Minibinder variants against a bacterial killer protein

The target is the killer protein from Pseudomonadota: MIKSFRHKGLKRFYATGSTAGIQPDHAGKLRMQLAALDTASSVEDMDIPGFRLDPLKGKDKGRWSIRVNGNWRMTFEFRDGNAYILDYEDYH

The starting design is an 85-residue minibinder: MKVERKSKNLWLVTIQSNTVRNPKDAVEEAIEFASKYFGVERKEIEVRRASPNIKGGKATFDVVVKIPKGRRLLVTINVPIELVQ

Computed backbone of the complex, before any changes:
């Protein structure tokens, strides 16, 4: 289950469907990715075609990344069936 | 009406409806679909989230469902906006 967010716009989108704090053309992909995270039992449940699940390194070790569109990523920690500290980031 | 399997245990389900009017109706529609399509009992169906959205002249209800054997559904129900309560 999803337990917490770092990104306020993503949190608002998750809670209300408002696209005010995200890029509106990402809404479809983000809905699917959030649904997958809400129902994942382990991080491997996020290894879905097109998501490009990758572990992060360095200062972000312990976090995972999935590709939203282009350079944009959703990042999160995952432990014990729960997702924490969801972020929504533009990776150059 | 449209069922797309995205992975081993994730389905996208898109339904067009002229009878779903609110989140409670959307939840019932999603439960009914899951029960019939996957052959599971209602007590085995866990609704994780239900969200209304209105976009242009359309309303969408997303119902996130978990059912036995780790299977996961995103049920999207599209309705004409004039029917939303």
């Amino acid at each position: 289950m999803i337990k917490s967010f770092r990104h306020k716009g993503l949190k608002r989108f998750y809670a209300t469907g408002s696209t005010a704090g995200i890029q509106p053309d990402h809404a479809g992909k983000l809905r699917m990715q959030l649904a997958a995270l809400d129902t994942a039992s382990s991080v491997e449940d996020m290894d879905i075609p097109g998501f490009r699940l990758d572990p992060l390194k360095g200062k972000d070790k312990g976090r995972w990344s999935i590709r939203v569109n282009g350079n944009w990523r959703m990042t999160f920690e995952f432990r014990d069936g729960n997702a924490y500290i969801l972020d929504y980031e533009d990776y150059h | 009406m449209k069922v797309e399997r995205k992975s081993k245990n994730l389905w996208l389900v898109t339904i067009q409806s002229n009878t779903v009017r609110n989140p409670k109706d959307a939840v019932e529609e999603a439960i009914e679909f899951a029960s019939k399509y996957f052959g599971v009992e209602r007590k085995e169906i866990e609704v994780r989230r239900a969200s209304p959205n209105i976009k242009g002249g359309k309303a969408t209800f997303d119902v996130v469902v978990k059912i036995p054997k780790g299977r996961r559904l995103l049920v999207t129900i599209n309705v004409p906006i004039e029917l939303v309560q």

The binder lays its strands across a largely helical site, where target M32, A35 and I48 offer nonpolar surface and target R31, D38 and D45 supply charges. Below, target residues are always marked as such, and all others belong to the binder.

All structures and outcomes here are computed, not measured. Each trial mutates the incumbent, the best design so far, and is compared with it.

Would you expect R49G with N53I to loosen the binder's hold? Yes, the predicted hold is far looser, and the starting design stays. In strand 3, R49 rests against target Y14 and forms a salt bridge with target D38, while N53 only grazes target G17. The variant cannot be placed reliably, but glycine has no side chain to replace those arginine contacts.

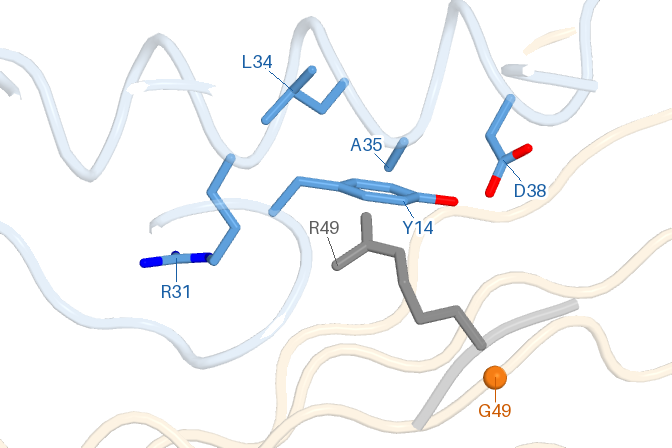
R49G near target Y14, R31 and D38, with the old side chain gray, the new one orange and target residues blue. The close-ups each come from a single predicted structure, whose polar contacts are dashed; a bond that most other predictions lack is treated as absent in the text.

Is the variant with K6I and R72K worth pursuing? No, it is predicted to bind far worse. K6 lies against target M32, and R72, in strand 5, hydrogen-bonds to the backbone of target A36 and D45. Lysine keeps the charge but lacks arginine's branched tip, a possible explanation, though no dependable complex emerges.

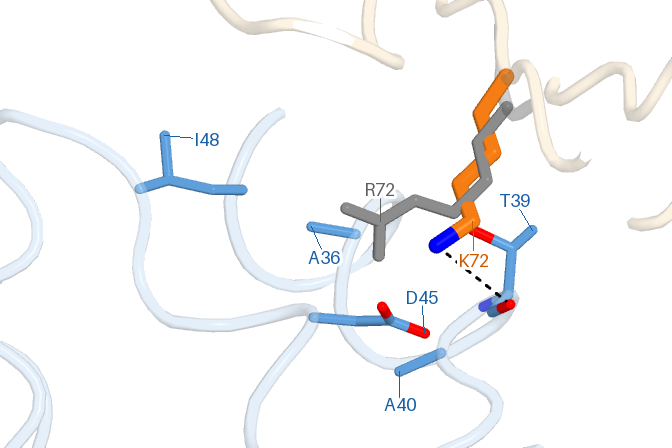
R72K near target A36, T39 and D45.

Can R49L with N53Y be regarded as beneficial? No, the pair is computed to be highly detrimental. The new contacts are uncertain, but leucine cannot reproduce R49's charged tip beside target D38. The part played by tyrosine, replacing a residue near target G17, is unresolved.

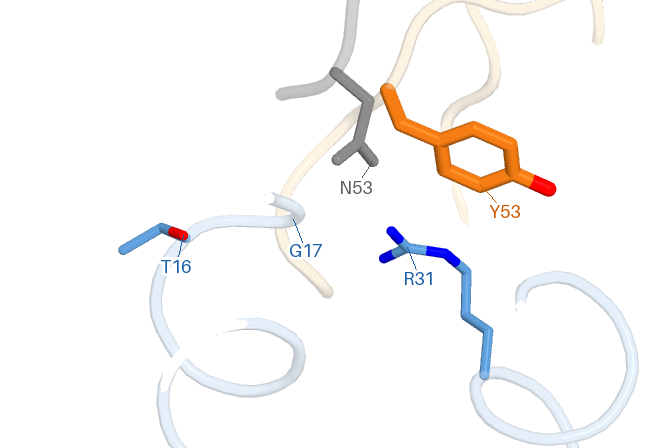
N53Y near target T16, G17 and R31.

If T60S and R72Q were made, would binding suffer? Yes, predicted binding would suffer badly. T60, in strand 4, merely brushes target R31, so suspicion falls on the shorter, neutral glutamine replacing the well-connected R72. The modelled arrangement is too uncertain to confirm this.

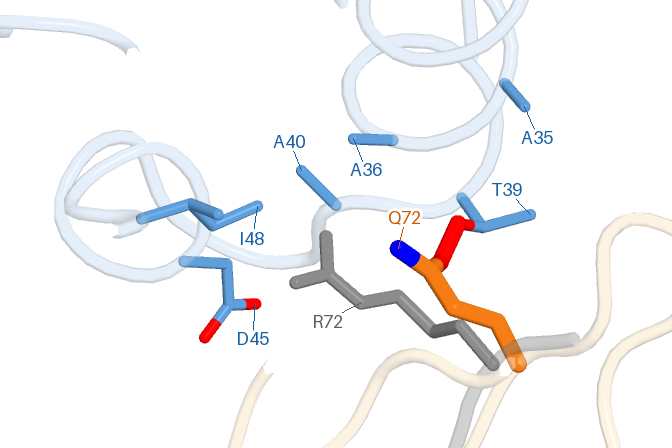
R72Q near target A36, T39 and D45.

Would you expect R48V with R72L to weaken the hold? Yes, it is predicted to weaken greatly, leaving no trustworthy placement. R48 meets target M1 and hydrogen-bonds to the backbone of target D38. Neither nonpolar replacement can donate hydrogen bonds from its side chain as these arginines can.

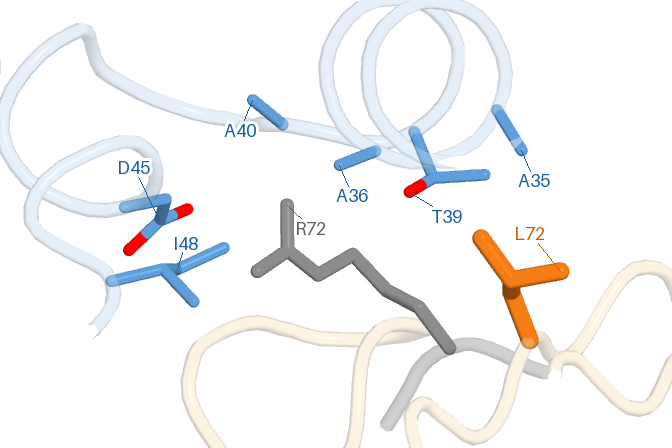
R72L near target A36, D45 and I48.

Is S7I with K66N worth pursuing? No, modelled binding is worse. The binder settles differently: S7 lies against target I48, whereas I7 meets target T39, A40 and D45. K66's hydrogen bond to target S41 disappears, and the shorter asparagine finds no lasting partner.

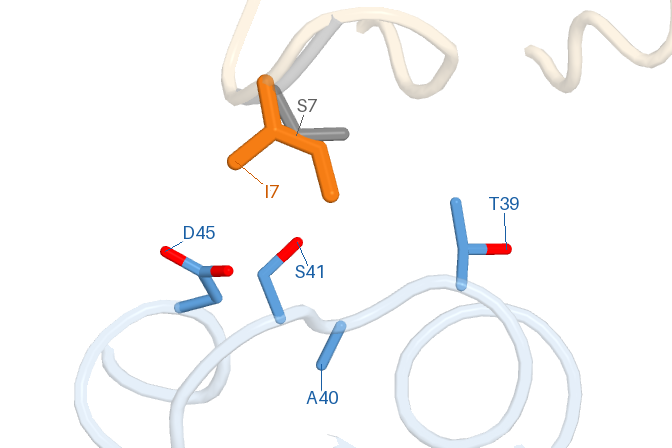
S7I near target T39, A40, S41 and D45, with the old binder laid onto the new pose.

Can L10F with T60E be counted as beneficial? Yes, predicted binding is far better, and this variant becomes the incumbent. In strand 2, L10 hardly reaches target A36 and I48, but the larger F10 covers both, along with target M32 and A35. E60 turns a faint contact with target R31 into a salt bridge. Hydrogen bonds also appear from N9 to target D45 and from R72 to target T39. Nonpolar burial and charge pairing may both contribute.

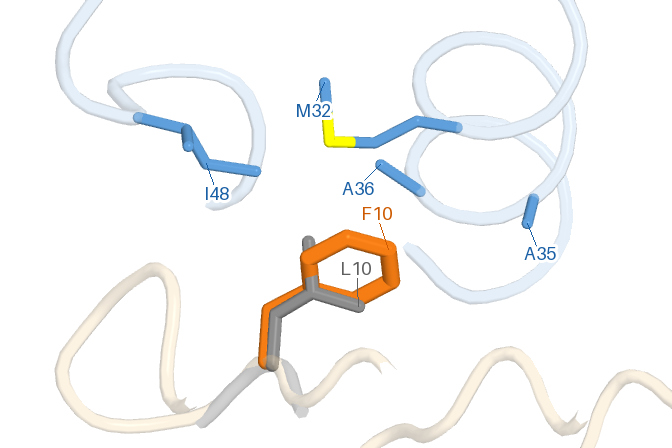
L10F near target M32, A35, A36 and I48.

If L12F and D62E were made, would binding suffer? Yes, computed binding declines. Position 12 still contacts target M32, and position 62, in strand 4, keeps its salt bridge with target R31 while pressing against it. Both side chains grow, but the contacts do not explain the decline.

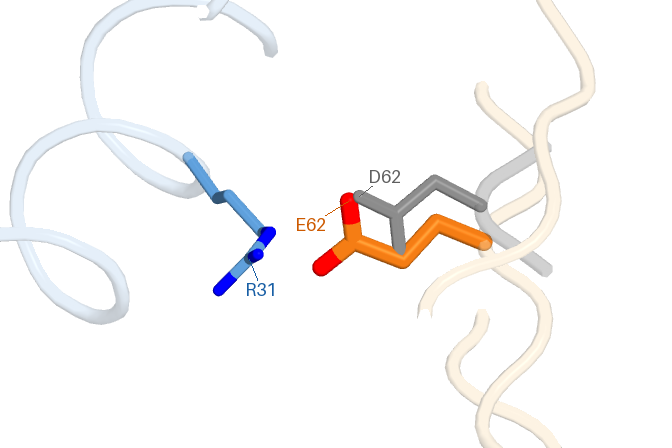
D62E beside target R31.

Would you expect L12V with N53T to loosen the hold? No, the predicted hold is essentially unchanged, so the incumbent stays. Valine meets target M32 as leucine does, L74 joins it there, and threonine grazes target G17 much like asparagine. A smaller nonpolar residue seems adequate at 12.

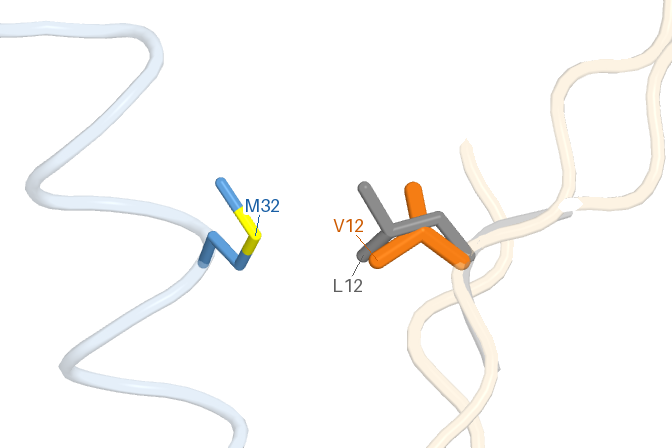
L12V beside target M32.

Is R49E with P52I worth taking further? No, it is expected to bind far worse, and its placement is unreliable. P52 scarcely touches target T16, so the likelier cause is the charge reversal at 49, which would set an acid beside the acidic target D38.

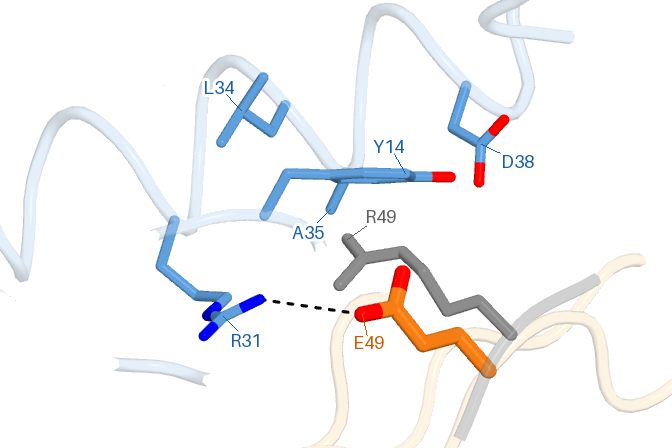
R49E near target Y14, L34 and D38.

Can P52L with K55L be regarded as helpful? Yes, modelled binding improves, and both mutations are carried forward. L52 skims target T16, as proline does, and also target G17. L55 lightly touches target T19, P24 and A27, where lysine has no stable contact. L74 takes over from L12 against target M32. These small shifts do not clearly explain the gain.

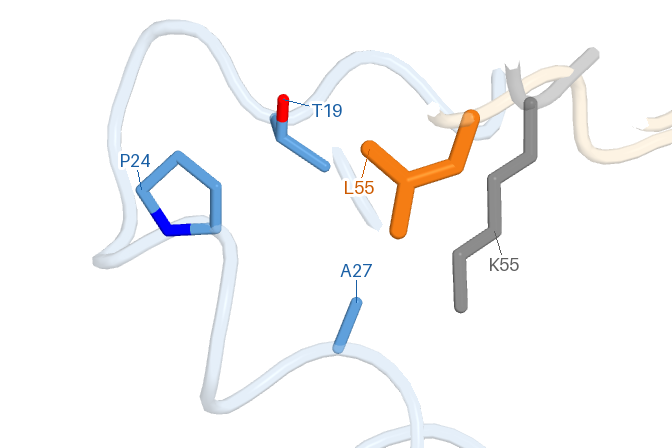
K55L near target T19, P24 and A27.

If N53W and K66N were made, would binding suffer? No, it is predicted to hold steady, and neither is kept. Tryptophan settles onto target F13, G17 and R31, which N53 only brushes, and N66 adds a hydrogen bond to the backbone of target T39. Losses may offset this: K6 leaves target M32, and R48 loses its bond to target D38.

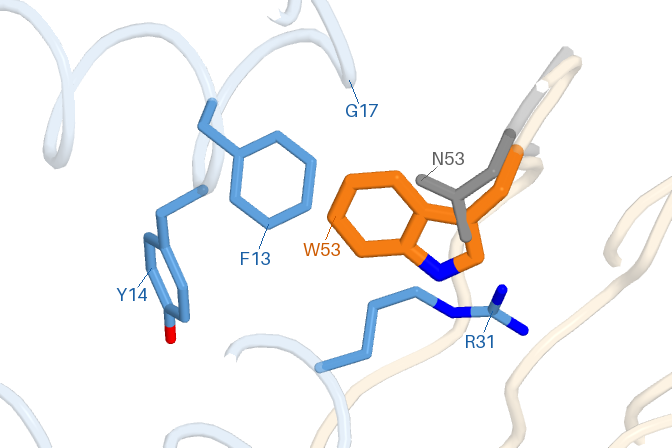
N53W near target F13, G17 and R31.

Would you expect K6I with R72V to loosen the grip? Yes, the computed grip is far weaker. I6 gives up target M32 for glancing contacts with target I48 and P49. V72 still rests on target T39 but loses arginine's hydrogen bonds to target A36, T39 and D45, and N9 also releases target D45. This suggests that the polar network matters.

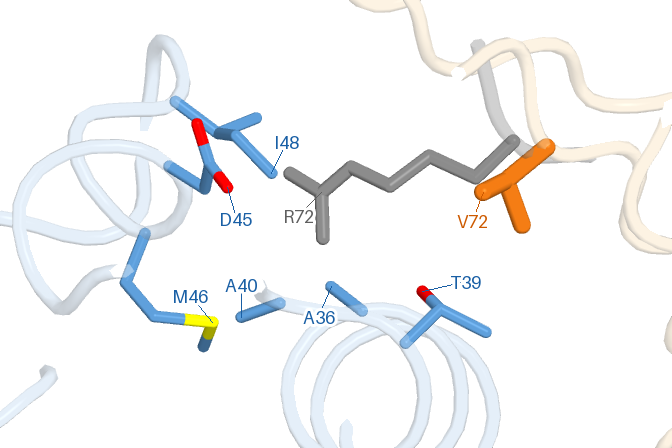
R72V near target A36, T39 and D45.

Is the variant with S51V and N53F worth pursuing? Yes, it is predicted to bind better and becomes the incumbent. F53 lies against target F13, G17 and R31, firming up asparagine's faint contacts. V51 skims target Y14 through G17, where serine has no regular partner, and L12 replaces K6 against target M32. Added nonpolar contact may help, though neither mutation is tested alone.

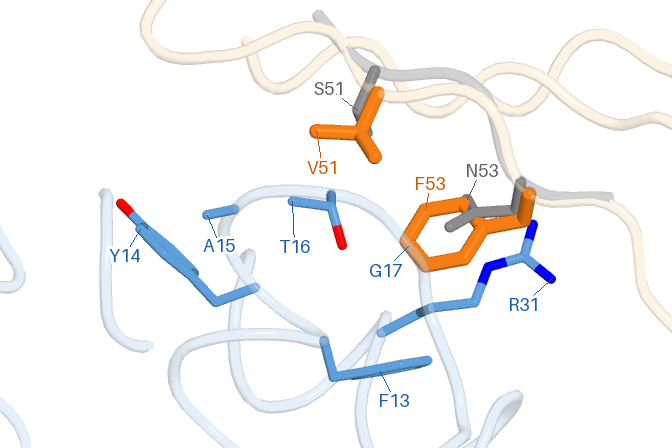
N53F and S51V near target F13, Y14, G17 and R31.

Can R48L with F53S be considered beneficial? No, the pair is inconsequential for predicted binding and is not adopted. L48 loses the hydrogen bond to the backbone of target D38. S53 leaves target F13 but stays against target G17 and hydrogen-bonds to target R31. That bond, with new packing by V51, D62 and L74, may compensate.

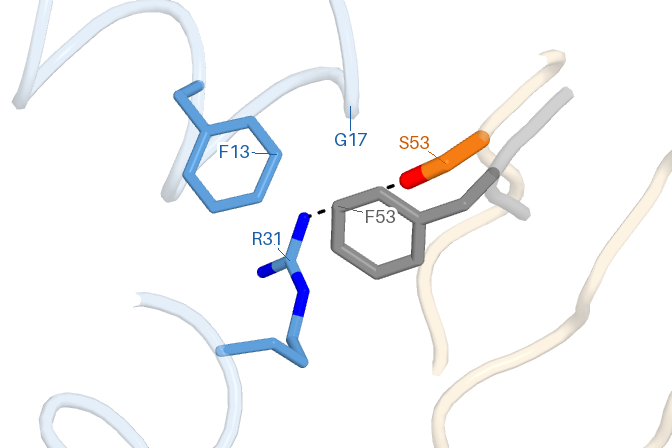
F53S near target F13, G17 and R31.

If D62Q and T76W were made, would binding suffer? Yes, it is expected to. W76 leans on target R31, which threonine hardly reaches, but neutral Q62 trades a salt bridge to that arginine for a hydrogen bond. F10, L12 and R49 also lose interactions, so the cost may be spread across the interface.

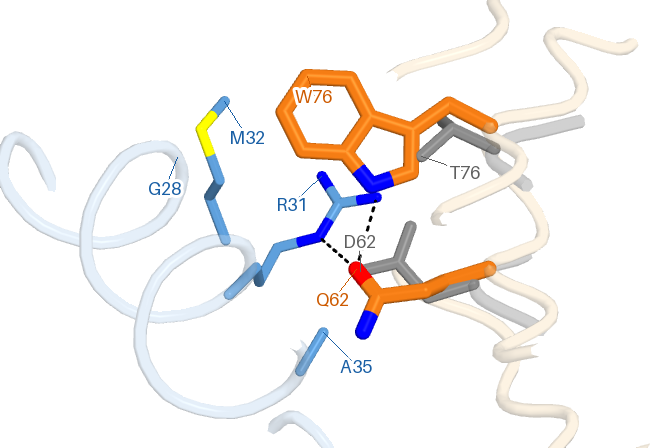
D62Q and T76W near target G28, R31, M32 and A35.

Would you expect R49K with V51T to loosen the hold? No, the modelled hold is about the same, and the incumbent remains. Like arginine, K49 rests on target Y14 and hydrogen-bonds to its backbone, although the salt bridge to target D38 goes. T51 touches the target as lightly as valine. A long, positive side chain at 49 may therefore matter more than that particular bridge.

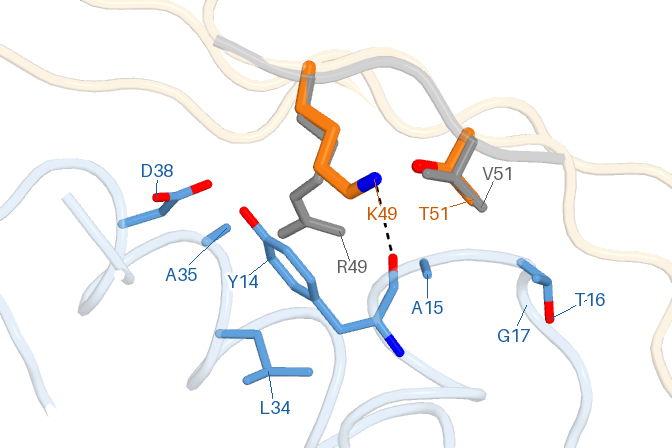
R49K and V51T near target Y14, T16 and D38.

Is L55E with E60S worth pursuing? Not for binding, which is predicted to stay level, so neither is kept. Position 55 still grazes target T19, A27 and R31, while S60 replaces the salt bridge to target R31 with a hydrogen bond. That bond may suffice, or the new acid at 55 may compensate.

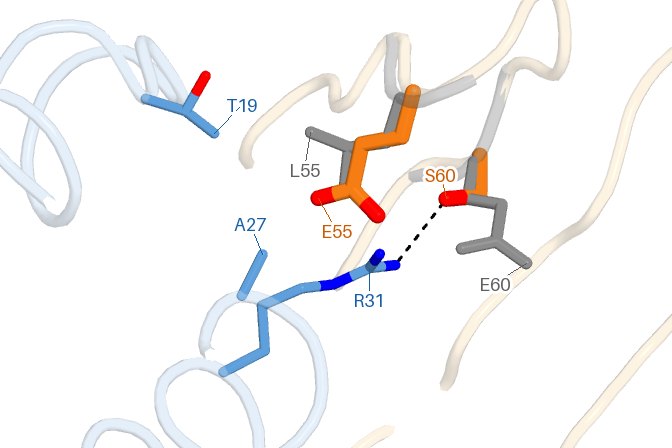
L55E and E60S near target T19, A27 and R31.

Can V51Q with D62Q be regarded as beneficial? No, the pair is computed to be detrimental. Q51 turns light contacts into hydrogen bonds with the backbone of target Y14 and A15, but Q62 merely rests against target R31 without a salt bridge, and F10 slips off target A35. Losing aspartate is a plausible cause, since every variant replacing it fares worse.

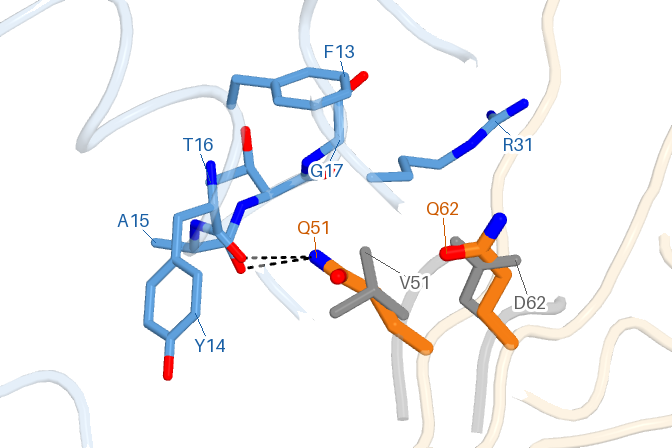
V51Q and D62Q near target Y14, A15 and R31.

The best design overall carries L10F, S51V, P52L, N53F, K55L and T60E: MKVERKSKNFWLVTIQSNTVRNPKDAVEEAIEFASKYFGVERKEIEVRRAVLFILGGKAEFDVVVKIPKGRRLLVTINVPIELVQ

Its interface is modelled with confidence, and it is predicted to bind far better than the starting design.

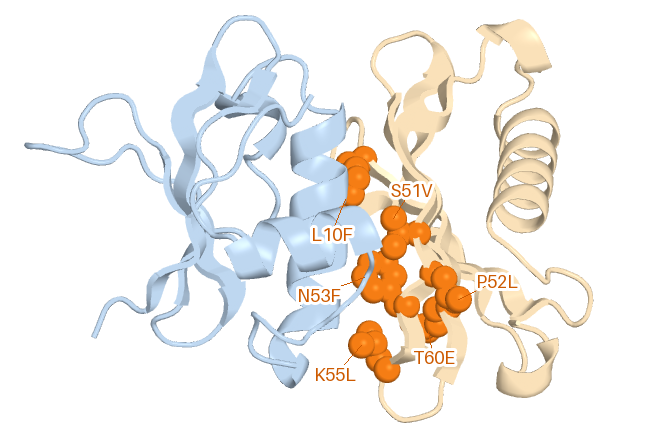
The whole final complex, target pale blue and binder pale orange, with side chains that differ from the start as orange spheres.

What does this target want from a binder? The predictions favor nonpolar cover for the patch around target M32 and A35, supplied by an aromatic F10 together with L12, V64 and L74. They favor arginine at 72, hydrogen-bonding to target A36, T39 and D45, and arginine or lysine at 49, against target Y14. Around target R31 they favor aspartate at 62 and a polar partner at 60, such as glutamate. Phenylalanine suits 53, though that position, like 48 and 55, accepts quite different side chains in some combinations.

Because the mutations come in pairs, each preference is an inference. With that caution, the predictions argue against replacing R72, even with lysine, against glycine, leucine or glutamate at 49, and against exchanging D62 for the longer glutamate or glutamine.